The starting design is an antibody Fv modelled against an EfeO-type cupredoxin-like domain-containing protein from Gammaproteobacteria. Its heavy chain covers an acidic cluster and neighbouring hydrophobic residues, while its light chain reaches a more polar surface alongside. All structures and binding outcomes here are computed, not measured.

Target: MGLIAGLSLGLSFPLHADNLPGFSLTAKDGRFLPEQIDIPAGQKVRLVVKNEGPGPEEFESSALNREKVILPGKSAEIFIGPLKPGTYDFYGEFHPQTARGRIVAR

Starting design: VH: QVQLQQPGSELVRPGASVKLSCKASGYDFLWELMHWVKQRPGQGLEWIGNILPVVGYTNYNEKFKRKATLTVDTSSNTAYMELSSLTSEDSAVYFCTVKKLAYWGQGTSVTVSS VL: DVVMTQTPLSLPVSLGDQASISCRSSQSFINSFGLPLIHWYLQKPGQSPKLLIYKASKRDSGVPDRFSGSGSGTDFTLKISRVEAEDLGVYFCSQFMRIPATFGGGTKLEIK

Numbering is sequential along each chain, not by an antibody scheme. Heavy-chain K100 forms salt bridges with target E58, E60, E67 and E93. Heavy-chain W31, L33, L52, V55 and Y57 cover a patch that includes target P56, V69, L71 and F94. Light-chain F33 lies against target E35, R100, G101 and R102, light-chain L37 meets target Y91, and light-chain R98 hydrogen-bonds to target Q97.

Round 1. What is the call on light-chain M97E: keep, cut or indifferent?

Prediction: Indifferent; computed binding is flat. The methionine in CDR-L3 only grazes target P96 and Q97, whereas glutamate forms a salt bridge with target R100. The new bridge brings no clear benefit here, so methionine stays.

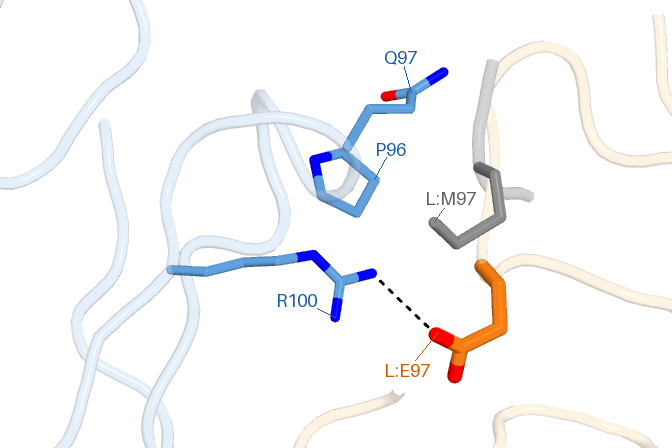
Light-chain M97E near target P96, Q97 and R100, with the old side chain gray, the new one orange and target residues blue. Only one of the repeated predictions is pictured each time, with dashes for its possible hydrogen bonds; the text goes by what most predictions agree on, which may be fewer bonds.

Round 2. True or false: heavy-chain K99L with light-chain N31D/L35I would cost some binding.

Prediction: True, binding is expected to drop. Of the original residues, only light-chain N31 touches the target, lightly, at R100. The variant cannot be placed reliably, so contacts do not explain the loss, and it is discarded.

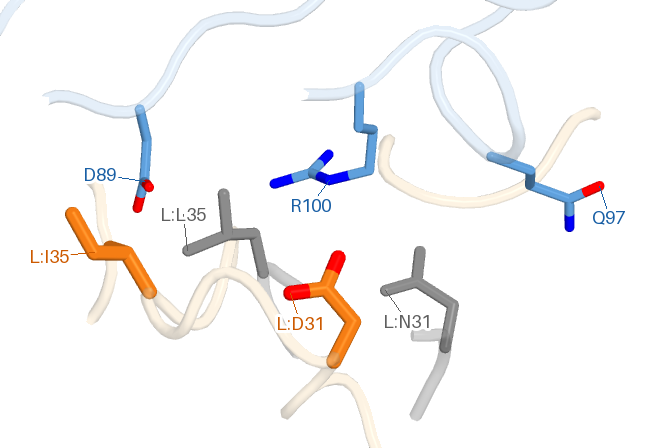
Light-chain N31D/L35I with target D89, Q97 and R100.

Round 3. If built, would heavy-chain L33I beat the best design so far?

Prediction: Probably not; they would be even. Both isomers rest against target E93 and F94 from CDR-H1. Light-chain F96 picks up a contact with target E93, to no evident advantage, and leucine stays.

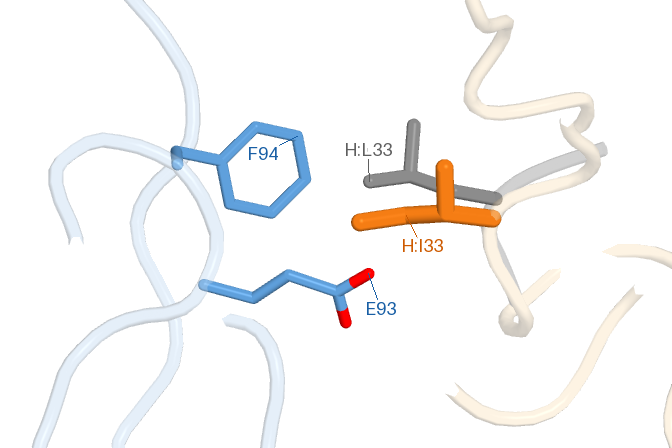
Heavy-chain L33I beside target E93 and F94.

Round 4. Suppose heavy-chain L33W and light-chain F33S are introduced. What happens to binding?

Prediction: It probably weakens. Tryptophan may crowd target E93 and F94, while serine gives up the ring lying against target E35 and R100 to R102. With no dependable pose, neither explanation is established. Both substitutions are dropped.

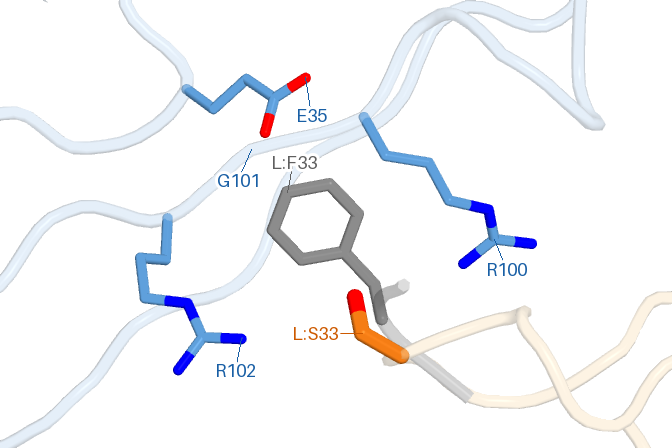
Light-chain F33S, laid onto the earlier design's pose, with target E35, R100, G101 and R102.

Round 5. Do heavy-chain Y57H and light-chain L37M together gain affinity?

Prediction: No, modelled affinity falls. The tyrosine covers target G55 and P56, and the leucine meets target Y91. A smaller ring and a more flexible side chain may fit less snugly, but the variant's placement is uncertain. Neither is kept.

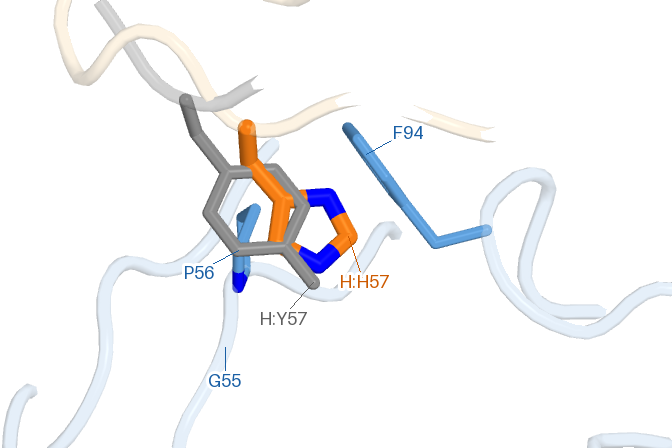
Heavy-chain Y57H near target G55, P56 and F94.

Round 6. Could heavy-chain L52K/Y57T with light-chain N31D strengthen binding?

Prediction: No, it likely reduces binding. No reliable pose emerges, though putting a charge against target P56 and F94 and removing the neighbouring ring could spoil the packing of CDR-H2. The aspartate's effect near target R100 cannot be separated out. The starting design stands.

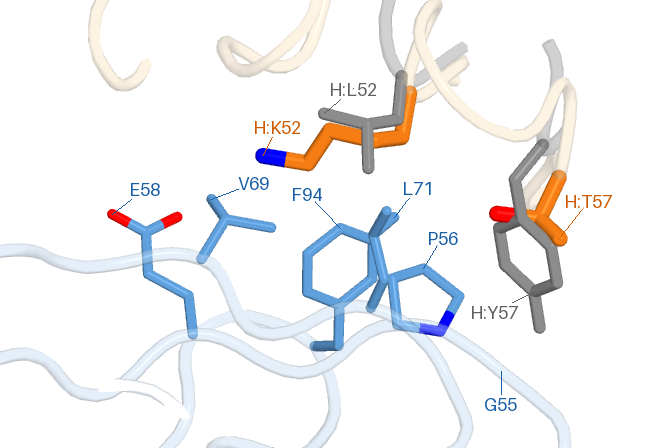
Heavy-chain L52K/Y57T with target G55, P56, E58, V69, L71 and F94.

Round 7. Keep, cut or indifferent: light-chain R98Q?

Prediction: Keep; computed binding improves. Glutamine still rests against target Q97 but loses arginine's hydrogen bond, so contacts alone do not explain the gain. Removing a positive charge from CDR-L3 may ease repulsion from target R100.

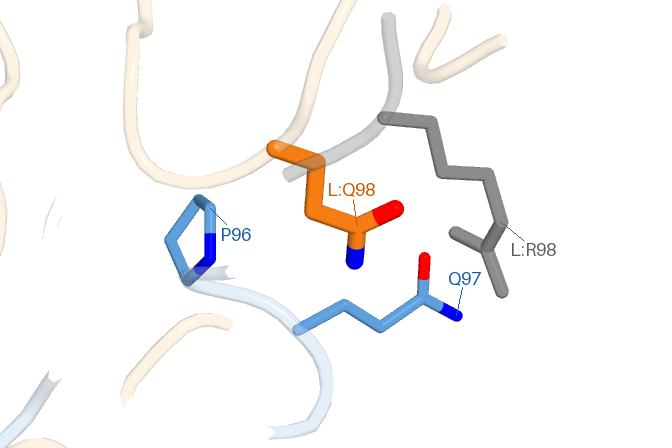
Light-chain R98Q beside target P96 and Q97.

Round 8. True or false: heavy-chain Y57W would weaken binding.

Prediction: False; binding is expected to hold level. Tyrosine now touches target G55, P56 and F94, and tryptophan keeps the last two. Either ring seems to suit this nonpolar surface, and the substitution is not adopted in this round.

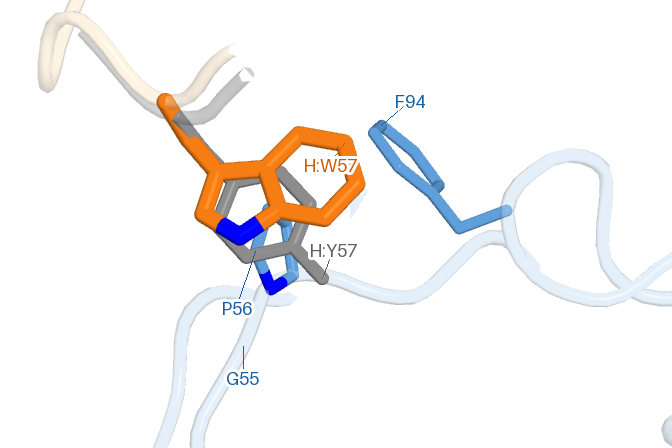
Heavy-chain Y57W with target G55, P56 and F94.

Round 9. Would heavy-chain Y57W with light-chain F33Y/I99Y outbind the best design so far?

Prediction: Most likely, yes, and all three carry forward. The tryptophan again covers target P56 and F94. Light-chain F33 touches only target R100 in the preceding model, while Y33 spans E35 and R100 to R102, with a backbone hydrogen bond to R100. Light-chain Y99 keeps isoleucine's contact with target P96, adds F94 and hydrogen-bonds to the E93 backbone.

Nearby, light-chain N31 settles against target R100, and light-chain Q98 hydrogen-bonds to target Q97. Since tryptophan alone changes little, the tyrosines plausibly contribute, though neither is tested separately.

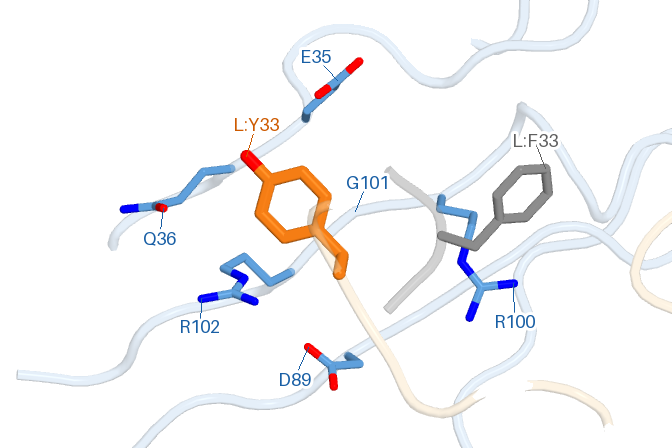
Light-chain F33Y, with the old binder laid onto the new pose, among target E35, Q36, D89, R100, G101 and R102.

Round 10. Suppose light-chain N31E/M97E is introduced. How does binding respond?

Prediction: It likely improves, and both are kept. Light-chain E31 lies against target R100 as the asparagine does. Light-chain E97 preserves a backbone-to-backbone hydrogen bond with target Q97 and adds a salt bridge to R100. Acids suit that arginine, but M97E alone is neutral in round 1, so the gain may depend on N31E or the changed surroundings.

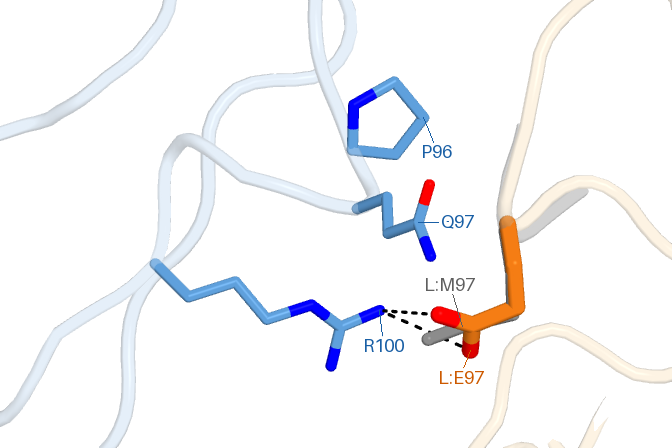
Light-chain M97E with target P96, Q97 and R100.

Round 11. Does heavy-chain V54F with light-chain G34E/L35P raise affinity?

Prediction: No, modelled affinity falls sharply, and the set is rejected. Light-chain G34 makes a backbone hydrogen bond to target D89, while the valine and leucine only brush target L71 and R100, respectively. Losing glycine and adding proline could distort CDR-L1, but there is no trustworthy pose to confirm it.

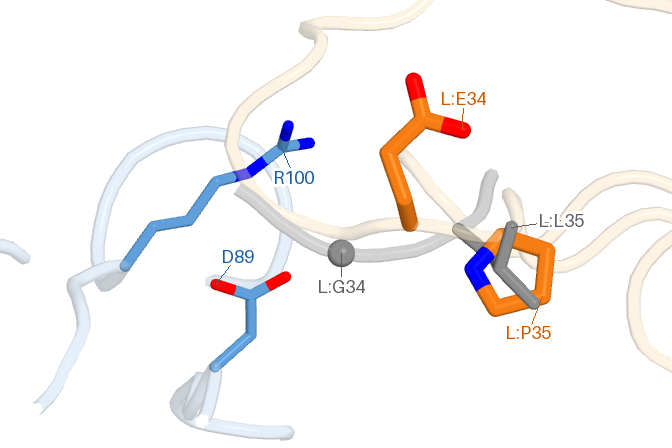
Light-chain G34E/L35P near target D89 and R100.

Round 12. Could light-chain Y33D/L35I/L37S tighten binding?

Prediction: No, it likely weakens binding greatly, and none is kept. Tyrosine's broad packing and hydrogen bonds to target E35 and R100 give way to a glancing contact with D89. Isoleucine loses touch with target R100, and serine scarcely reaches Y91. Light-chain E31 and E97 also lose contacts, suggesting that the larger side chains support their neighbours.

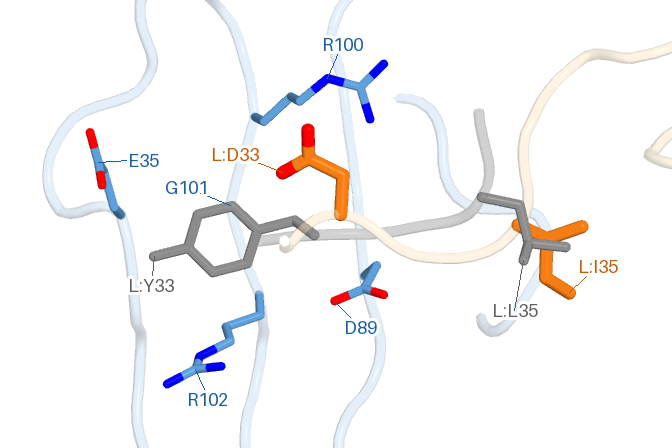
Light-chain Y33D/L35I with target E35, D89, R100, G101 and R102.

Round 13. What is the call on light-chain K55Y/Q98N: keep, cut or indifferent?

Prediction: Indifferent; computed binding is level. In CDR-L2, tyrosine trades lysine's hydrogen bond to target S62 for packing there and a hydrogen bond to Y91. Asparagine engages target Q97 as glutamine does, while light-chain E31 slips off target R100. The changes may cancel, and neither is adopted.

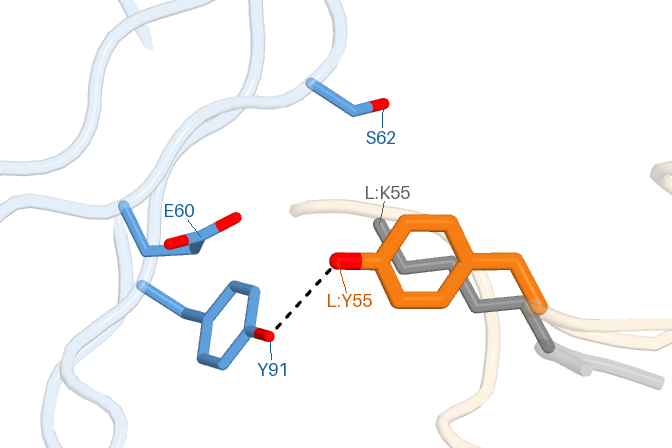
Light-chain K55Y beside target E60, S62 and Y91.

Round 14. True or false: heavy-chain V54W with light-chain Q98L would cost binding.

Prediction: True, a large loss is expected, and both are dropped. Leucine cannot make glutamine's side-chain hydrogen bonds at target Q97, and tryptophan may be too bulky where valine skims target L71. The pose is unresolved, so both remain inferences.

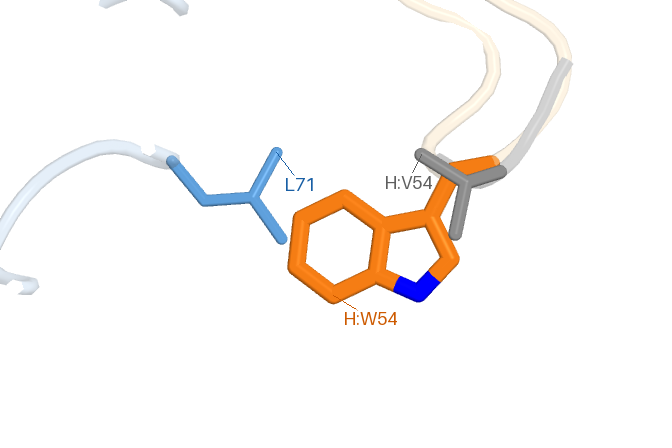
Heavy-chain V54W, laid onto the earlier design's pose, near target L71.

Round 15. Would light-chain L35I on its own beat the best design so far?

Prediction: Probably not; it would fall short, so leucine stays. Both side chains make only faint contact, but their neighbours suffer. Light-chain E31 loses its packing on target R100, and light-chain Y33 and G34 lose backbone hydrogen bonds to target R100 and D89, respectively. Branching close to the backbone may shift CDR-L1 in this design.

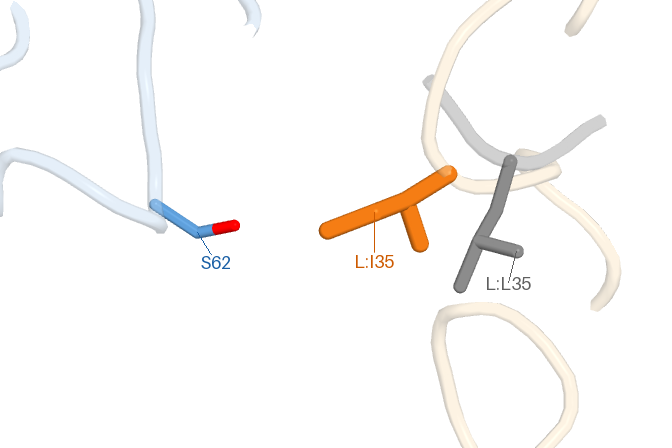
Light-chain L35I, drawn with target S62.

Round 16. Suppose light-chain S32K is introduced. What happens to binding?

Prediction: It likely improves, and the lysine is kept. Serine has no lasting target contact, whereas lysine reaches from CDR-L1 to form a salt bridge with target E35. As the only substitution, it earns the credit, probably through that charge pairing.

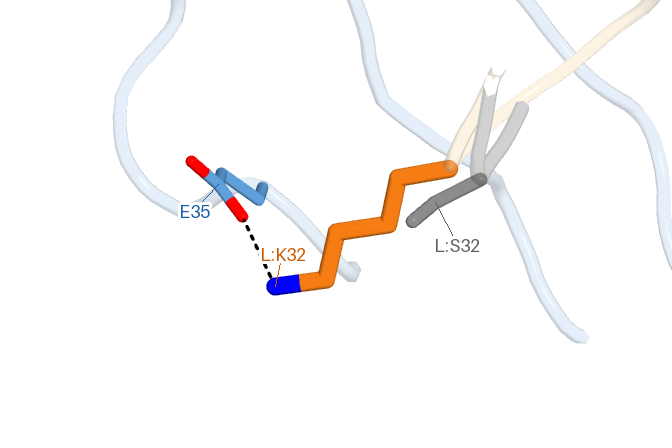
Light-chain S32K with target E35.

Round 17. Is light-chain E31D/G34N a gain in affinity?

Prediction: No, modelled affinity drops, and the pair is discarded. The shorter aspartate retains the salt bridge that glutamate now makes with target R100, but not its packing. Asparagine loses glycine's backbone bond to target D89. Light-chain Y33 also loses its backbone bond to target R100, and light-chain L37 leaves target P96, suggesting a displaced loop.

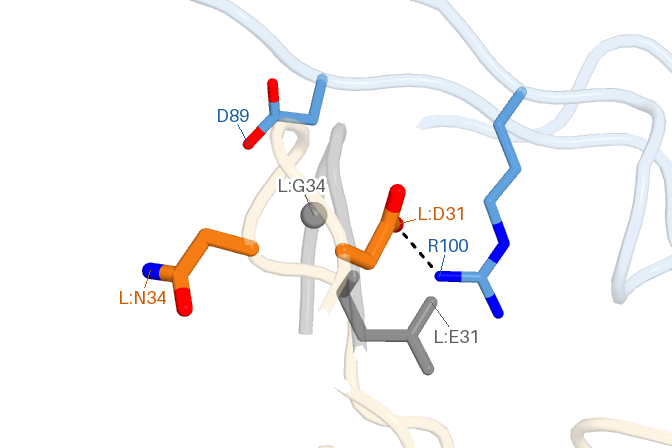
Light-chain E31D/G34N near target D89 and R100.

Round 18. Could heavy-chain L101R with light-chain L35I boost binding?

Prediction: No, binding likely stays level, and neither is adopted. Arginine gives a previously uninvolved CDR-H3 position a salt bridge to target E93. Isoleucine keeps the backbone bond that light-chain L35 now makes to target R100, but light-chain Y33 loses its hydrogen bond to target E35. Gain and loss may balance, or this loop may now tolerate isoleucine.

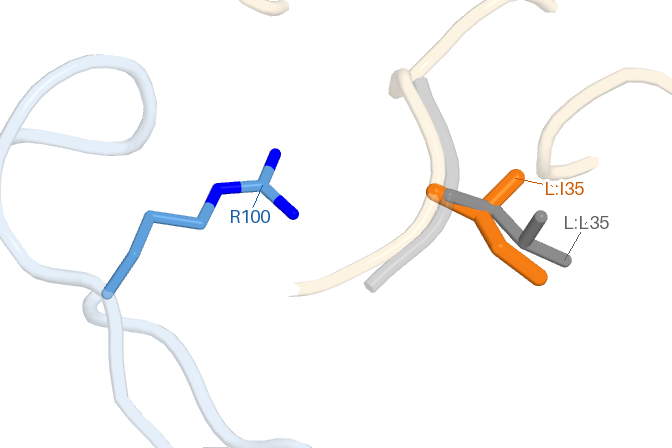
Light-chain L35I beside target R100.

The best design overall comes from round 16. It carries heavy-chain Y57W and light-chain N31E/S32K/F33Y/M97E/R98Q/I99Y, has a confidently modelled interface, and is predicted to bind far better than the start.

Final design: VH: QVQLQQPGSELVRPGASVKLSCKASGYDFLWELMHWVKQRPGQGLEWIGNILPVVGWTNYNEKFKRKATLTVDTSSNTAYMELSSLTSEDSAVYFCTVKKLAYWGQGTSVTVSS VL: DVVMTQTPLSLPVSLGDQASISCRSSQSFIEKYGLPLIHWYLQKPGQSPKLLIYKASKRDSGVPDRFSGSGSGTDFTLKISRVEAEDLGVYFCSQFEQYPATFGGGTKLEIK

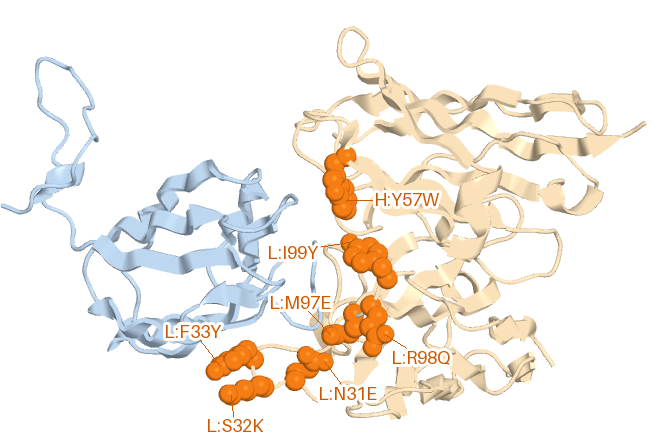
The whole final complex, with the target pale blue, the binder pale orange and side chains that differ from the start as orange spheres.

What does this target want from a binder?

The predictions favor matching charges locally: light-chain glutamates at 31 and 97 for target R100, light-chain K32 for target E35, and a neutral amide at light-chain 98 for target Q97. Heavy-chain K100 remains in the acidic cluster, though it is never varied.

They also favor hydrophobic side chains at heavy-chain 33 and 52 and a large aromatic at 57, around target P56 and F94. Light-chain tyrosines at 33 and 99 combine packing with hydrogen bonds, while light-chain G34, L35 and L37 appear to keep CDR-L1 seated.

The predictions argue against small polar residues at light-chain 33 and 37, replacing light-chain G34, and bulky aromatics at heavy-chain 54, although each of these warnings comes from substitutions made in combination.